The starting design is a 125-residue nanobody that sits against the N-terminal part of an antitoxin Xre/MbcA/ParS-like toxin-binding domain-containing protein from Vibrio ishigakensis. All structures and changes in binding described here come from prediction, not experiment.

Target sequence: MQSQLDKSIQILSTWGANASQVEAILTSEFIQSELETRTKHIIAIQECLELLFSEQKRRVEFMAKKNKSALFPTKKPLEIISSGSLHDLEEVHAKVRSMVCI

Starting nanobody: QVQLQESGGGLVQAGGSLRLSCAASGRPLSDYSIGWFRQAPGKEREFVATIYRVGNITYYTDSVKGRFTISRDNAKNTVYLQMNSLKPDDTAVYYCAAESPGGLRLTRPEGYDYWGQGTQVTVSS

Predicted structure:
Amino acid sequence: MQSQLDKSIQILSTWGANASQVEAILTSEFIQSELETRTKHIIAIQECLELLFSEQKRRVEFMAKKNKSALFPTKKPLEIISSGSLHDLEEVHAKVRSMVCI
Amino acid sequence: QVQLQESGGGLVQAGGSLRLSCAASGRPLSDYSIGWFRQAPGKEREFVATIYRVGNITYYTDSVKGRFTISRDNAKNTVYLQMNSLKPDDTAVYYCAAESPGGLRLTRPEGYDYWGQGTQVTVSS
């Protein structure tokens, strides 16, 4: 748990998340099992981005810029997950994963 | 088990600068996220800046971004808050605090287990 939490914080920081966004996504108010689920989603999203884009700059641009695709038509992925909703985090994960060629 | 001691506070004119120090003893600061908080008279303690325990990850409250810089010197076991372009609204007692490795309350005082005694910063107009 501790190393997964630290890795998730590093990923969120790389994507440009501010303190309130990080706290909304990974608050210590969550029970351990939910926090584990959330950190797994964050790490998995970054792993998918690493398969999609060879440069970290492009991964950050994807997460932090408006996306004109049908997958993210109105809000940046980082903005969506910052609602703090587990559903929003899962949905972004699923959408990013759908982009990975199997 | 970590003990924290602030220093560097004082009286300064608006537009001036101060550098606060938070010296730790008992445990390495590298084990902790370290935050600076401040409390003005009649107000609740508020978040100023945090440096996370791993990486060079820092967070700031909006009113101090661009003016304050938090940094850590692990060799001296000390965290610093460089405060530039000070305003009268920055007047407060400043506290440093350490968050135990099990917590994630970057901006919330209740998540910090160890506190210094505070140092007064007064910014005159």

Residues are numbered sequentially along each chain, not by an antibody scheme. In CDR2, the nanobody's Y52, R53, V54 and I57 line the target helix that runs from Q2 to S13, while its Y59 rests against the target's N18, A19 and V22. In CDR3, L104 and L106 contact the target's nonpolar L5, I9, V22 and L26, and R105 and T107 make polar contacts with the target's E23, S28 and E29. This design is the current lead, against which each step is judged until a variant replaces it.

The first step, Y52->R + R108->M, makes predicted binding much weaker. The nanobody's Y52 hydrogen-bonds to the target's D6 and lies against D6 and I9, whereas its R108 only grazes the target's E23. The variant cannot be placed reliably on the target. Losing a ring that serves both a polar and a nonpolar neighbor is the likelier cause, but the two mutations are not separated.

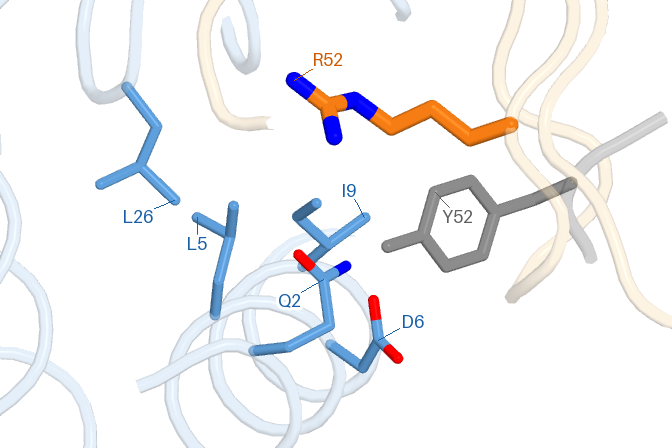
Y52->R near the target's D6 and I9, with the old side chain in gray, the new one in orange and target residues in blue. These views use one predicted model apiece and draw its polar contacts as dashes; the discussion ignores those that don't recur across predictions.

I57->R + R105->A ranks far worse than the current lead. The nanobody's I57 covers the target's I9, Q10 and S13, and its R105 forms a hydrogen bond to the target's S28 and a salt bridge to E29. One mutation puts a charge on a packing surface and the other removes a charge pair. Either could explain why no dependable binding mode emerges.

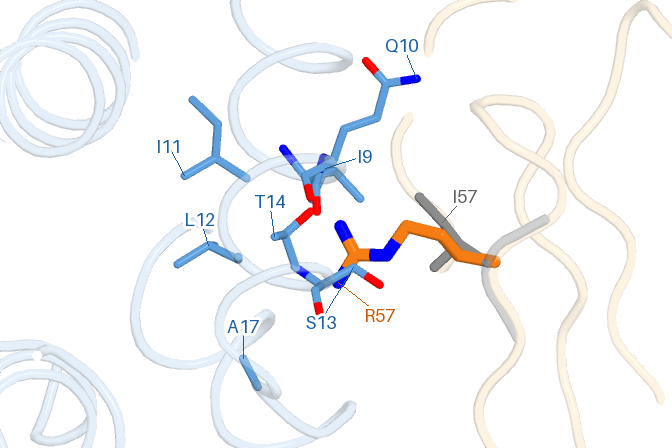
I57->R laid onto the earlier design's pose, beside the target's I9, Q10 and S13.

Next, V54->T + Y59->D is predicted to diminish binding sharply. Threonine keeps the shape of the nanobody's V54 but brings a hydroxyl to its contact with the target's D6 and Q10. Aspartate replaces the broad ring over the target's N18, A19 and V22 with a short, charged group. Both make a packing residue more polar, and the resulting complex is too uncertain to read.

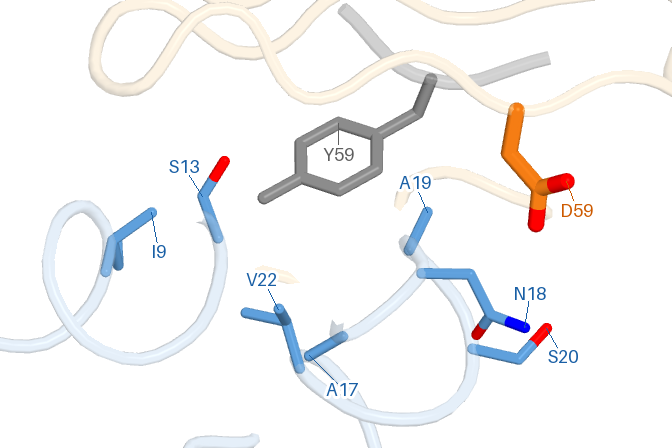
Y59->D with the target's N18, A19 and V22.

With V54->S + L104->G, the design is far inferior by the score. Serine offers less surface to the target's D6 and Q10, and glycine removes the side chain that spanned the target's L5, I9 and L26. No convincing pose remains, plausibly because both loops lose nonpolar contact at once.

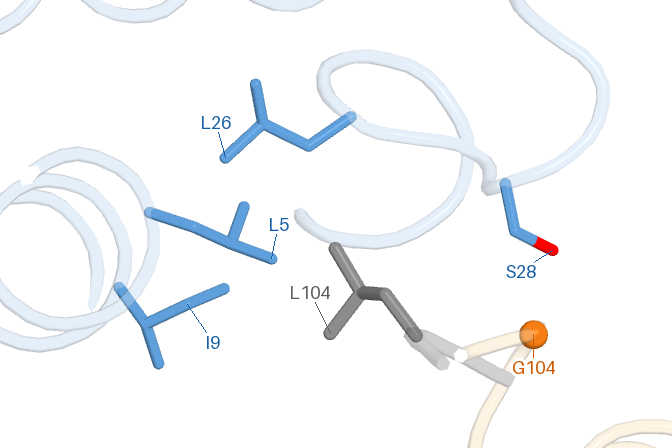
L104->G laid onto the earlier design's pose, facing the target's L5, I9 and L26.

The single mutation G55->A is expected to hurt. The nanobody's G55 just brushes the target's Q10, and alanine makes no lasting contact, although the nanobody's R108 gains a salt bridge to the target's E29. These contacts do not explain the loss. Glycine may allow a backbone turn that suits CDR2.

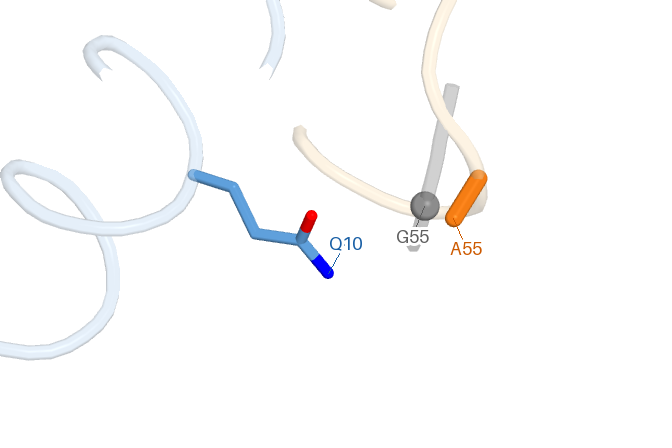
G55->A next to the target's Q10.

Predicted binding is much weaker after Y52->T + R53->K. Both original residues grip the target's D6, Y52 by a hydrogen bond and R53 by a salt bridge, and they also lean on the target's I9 and Q2, respectively. Threonine lacks tyrosine's reach, and lysine keeps the charge without arginine's flat, multi-donor tip. The variant finds no trustworthy placement, and neither mutation can be blamed individually.

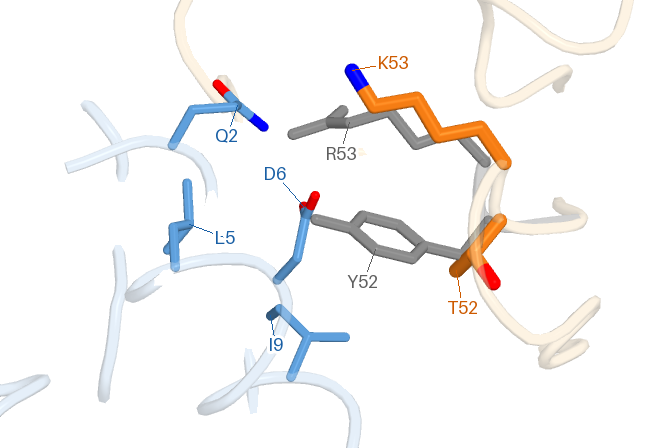
Y52->T + R53->K laid onto the earlier design's pose, near the target's Q2, D6 and I9.

Y59->N also ranks far worse. Asparagine keeps contact with the target's A19 and adds a hydrogen bond to E23, but gives up N18 and V22. The nanobody settles differently, and despite some new packing it loses the bond from its Y52 to the target's D6 and the salt bridge from its R105 to the target's E29. A new hydrogen bond appears to be a poor trade for a ring that helps seat the whole binder.

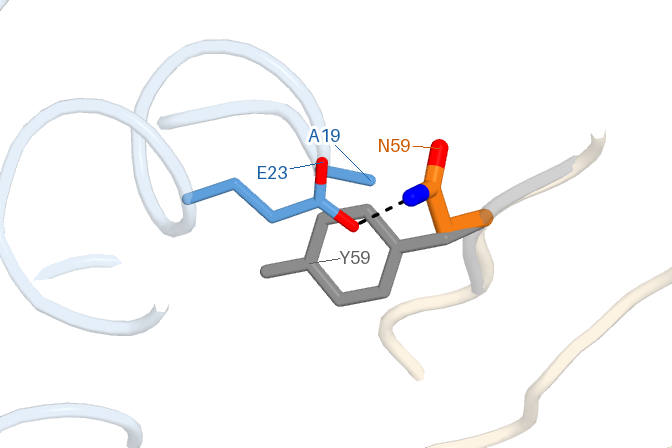
Y59->N with the target's A19 and E23, the old binder laid onto the new pose.

On its own, I57->N is expected to hurt badly. Asparagine is close to isoleucine in size, but it presents a polar amide to the target's I9, Q10 and S13, and the model no longer settles on a pose. This stretch of helix seems to need a nonpolar partner.

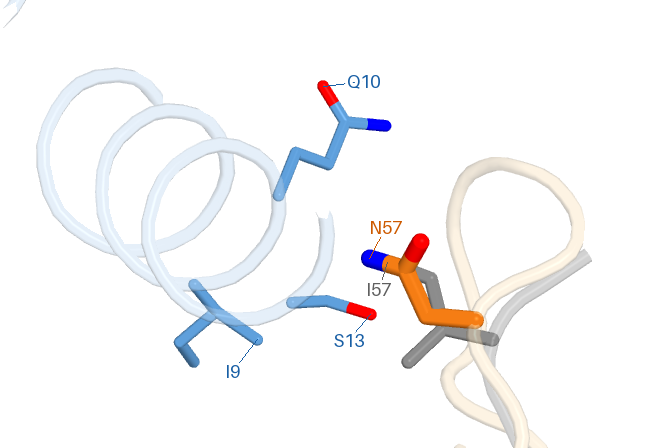
I57->N against the target's I9, Q10 and S13.

Y59->F leaves predicted binding about the same, and the current lead stays. Phenylalanine covers the target's N18, A19 and V22 just as tyrosine does, while the nanobody's V54 slips away from the target's Q10. Since only a hydroxyl has been removed, the ring appears to be the part that matters.

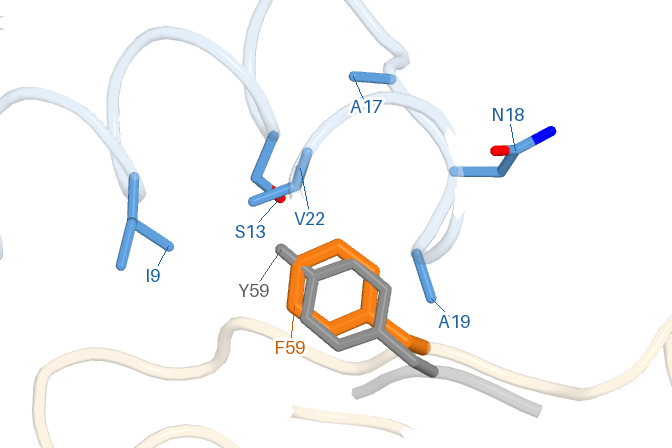
Y59->F over the target's N18, A19 and V22.

The pair G55->S + Y59->I is predicted to diminish binding greatly, leaving no reliable complex to inspect. Serine adds a side chain near the target's Q10, at a position where alanine has already ranked worse. Isoleucine is nonpolar, but may be too short to cover the target's N18, A19 and V22 as a ring does. Both could contribute.

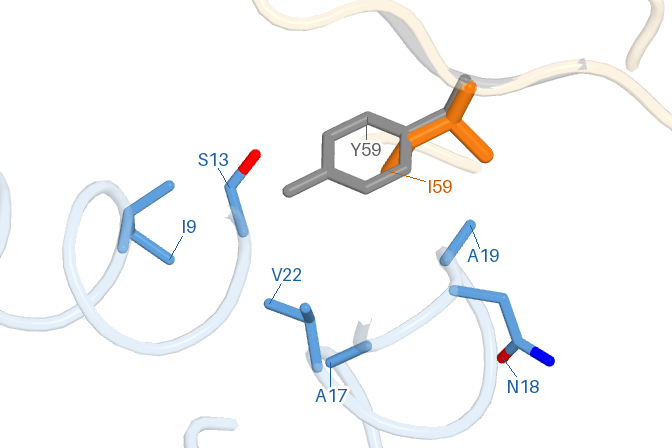
Y59->I laid onto the earlier design's pose, near the target's N18, A19 and V22.

R53->Y is inferior by the score. Arginine lies along the target's Q2 and forms a salt bridge with D6, whereas tyrosine hydrogen-bonds to both. The position stays engaged, which suggests that neutral hydrogen bonds do not fully replace the charge pair and the packing.

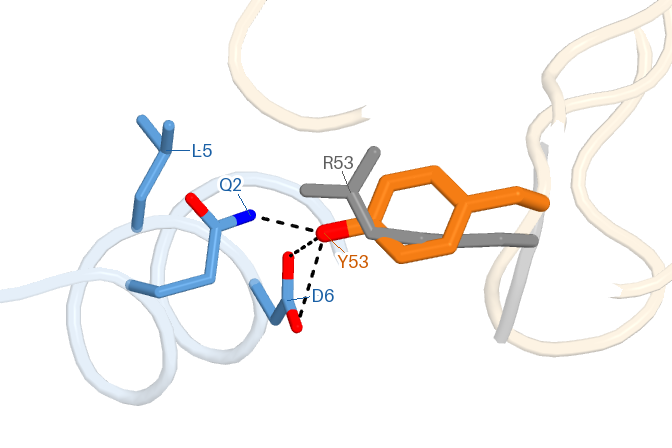
R53->Y with the target's Q2 and D6.

With L104->V, predicted binding is stronger. Leucine contacts the target's L5, I9 and L26. Valine keeps I9 and L26, exchanges L5 for V22, and forms a backbone-to-backbone hydrogen bond with L26. The nanobody's L106 also gains contact with the target's A19 and E23. A shorter side chain that is still nonpolar probably lets CDR3 nestle closer. This variant becomes the current lead, so V104 is carried forward.

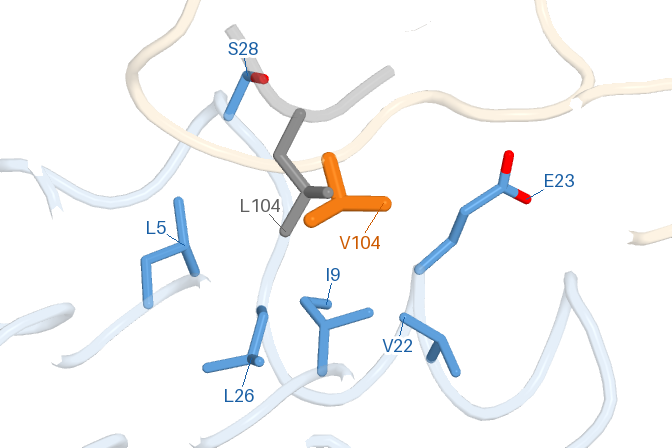
L104->V among the target's L5, I9, V22 and L26.

Against this lead, V54->P + R108->Y ranks far worse. The nanobody's V54 now rests on the target's D6, and its R108 lies at the fringe of the target's E23 and E29. Proline could distort the CDR2 backbone, while tyrosine removes a positive charge near two acidic residues. With the pose unresolved, the cause stays open.

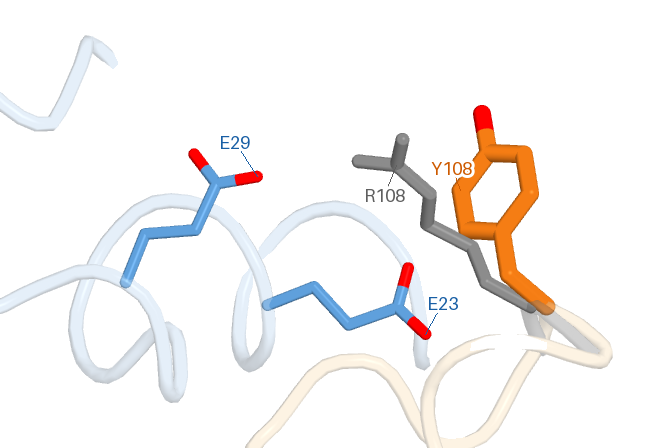
R108->Y laid onto the earlier design's pose, near the target's E23 and E29.

Y59->D, this time without a second mutation, makes predicted binding much weaker. The ring over the target's N18, A19 and V22 is gone, and no credible arrangement is found. Aspartate is thus enough to do the damage in this background, probably because it covers little surface and brings a negative charge toward the target's E23.

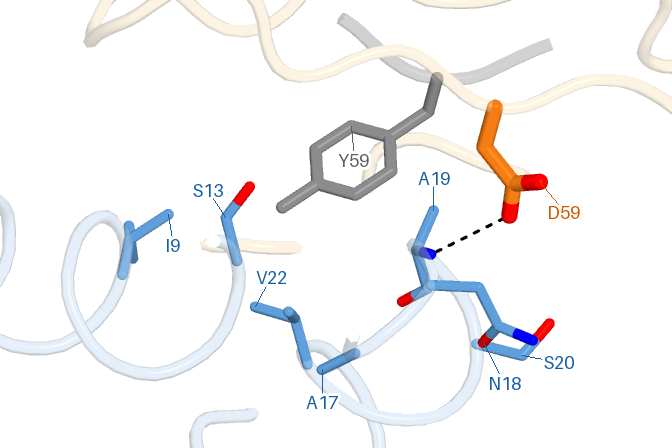
Y59->D alone, beside the target's N18, A19 and V22.

Y59->K + G103->K is expected to hurt considerably. The nanobody's K59 touches the target's A19, hydrogen-bonds to S20 and forms a salt bridge with E23, but abandons N18 and V22. Its K103, like the glycine before it, only skims the target around L5 and S28. The binder moves, and its Y52 loses hold of the target's D6. This echoes the asparagine variant at position 59, although K103 may share the responsibility.

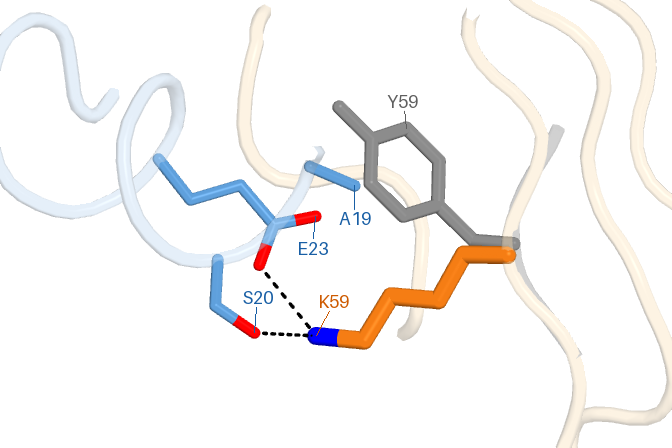
Y59->K with the target's A19, S20 and E23, the old binder laid onto the new pose.

E99->L + G102->L is predicted to boost binding. Nanobody position 99 has no persistent contact with the target before or after. At position 102, glycine's backbone hydrogen bond to the target's Q2 gives way to a leucine lying against M1, Q2 and L5. The nanobody's R53 adds packing with the target's D6, its V104 trades the target's I9 for L5, and its L106 loses contact with the target's E23. The new nonpolar cover at the target's N-terminus is the most visible explanation, but L99 could act through loop shape or charge. Both mutations enter the current lead.

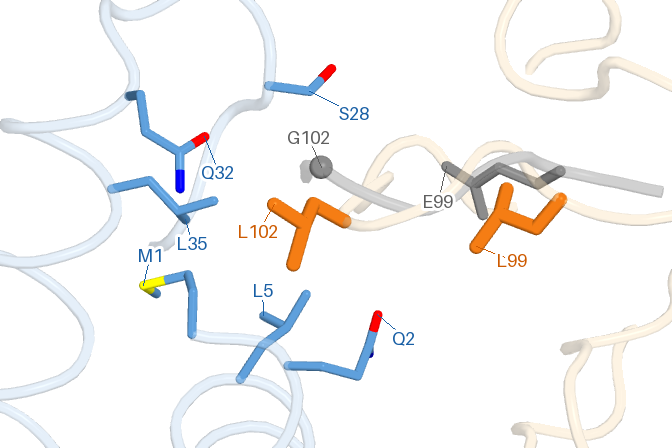
G102->L + E99->L, shown with the target's M1, Q2 and L5.

G103->S ranks about level with the current lead and is not kept. Glycine has only a glancing contact with the target's L5, and serine has no consistent one. The position seems to tolerate a small side chain without gaining from it.

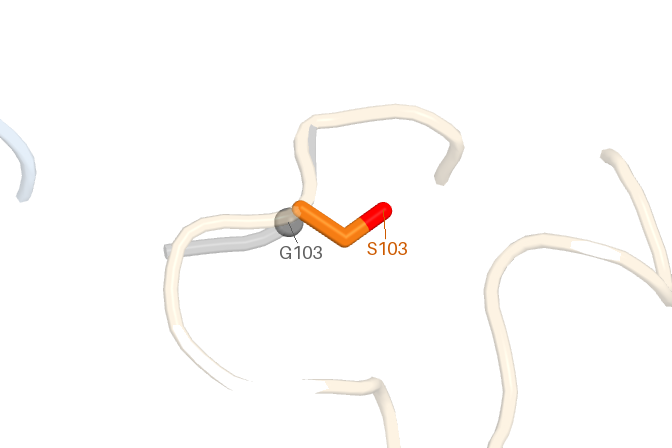
G103->S, with no target residue close enough to be drawn.

The best design overall carries E99->L + G102->L + L104->V. It ranks better than the start, and its interface is predicted with moderate confidence.

Final nanobody: QVQLQESGGGLVQAGGSLRLSCAASGRPLSDYSIGWFRQAPGKEREFVATIYRVGNITYYTDSVKGRFTISRDNAKNTVYLQMNSLKPDDTAVYYCAALSPLGVRLTRPEGYDYWGQGTQVTVSS

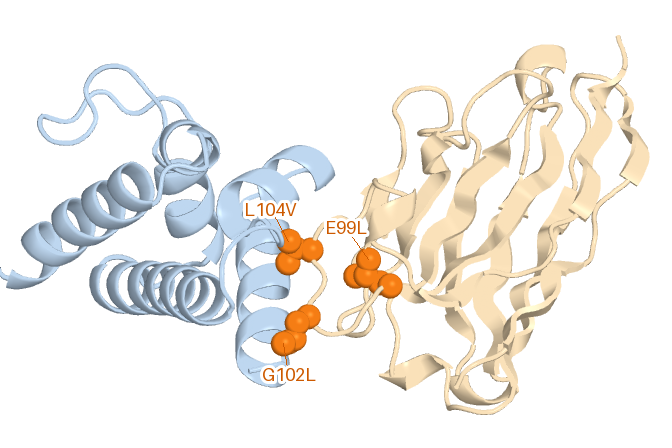
The whole final complex, with the target in pale blue, the nanobody in pale orange and the side chains that differ from the start as orange spheres.

The predictions favor a binder that covers this target's nonpolar surface while holding on to its D6. In CDR2, that means keeping Y52 for its hydrogen bond to D6, a positively charged R53 beside it, and a nonpolar I57 over the target's I9, Q10 and S13. Nanobody position 59 calls for an aromatic ring, tyrosine or phenylalanine, against the target's N18, A19 and V22. G55 is best left alone. So is V54, although it, like Y52, was only changed in pairs.

In CDR3, the predictions favor a compact, nonpolar V104 near the target's L5 and L26, and L102 over the target's M1, Q2 and L5, with the caveat that L102 was only tried together with L99. The nanobody's L106 contacts the target's V22, its T107 hydrogen-bonds to the target's E23, and its R105 ends up lying against E23 rather than pairing with E29. The changes to avoid are polar or charged side chains at nanobody positions 57 and 59, and loss of the charge at 53. Even a new hydrogen bond or salt bridge is not expected to help when it costs the packing that holds the binder in place.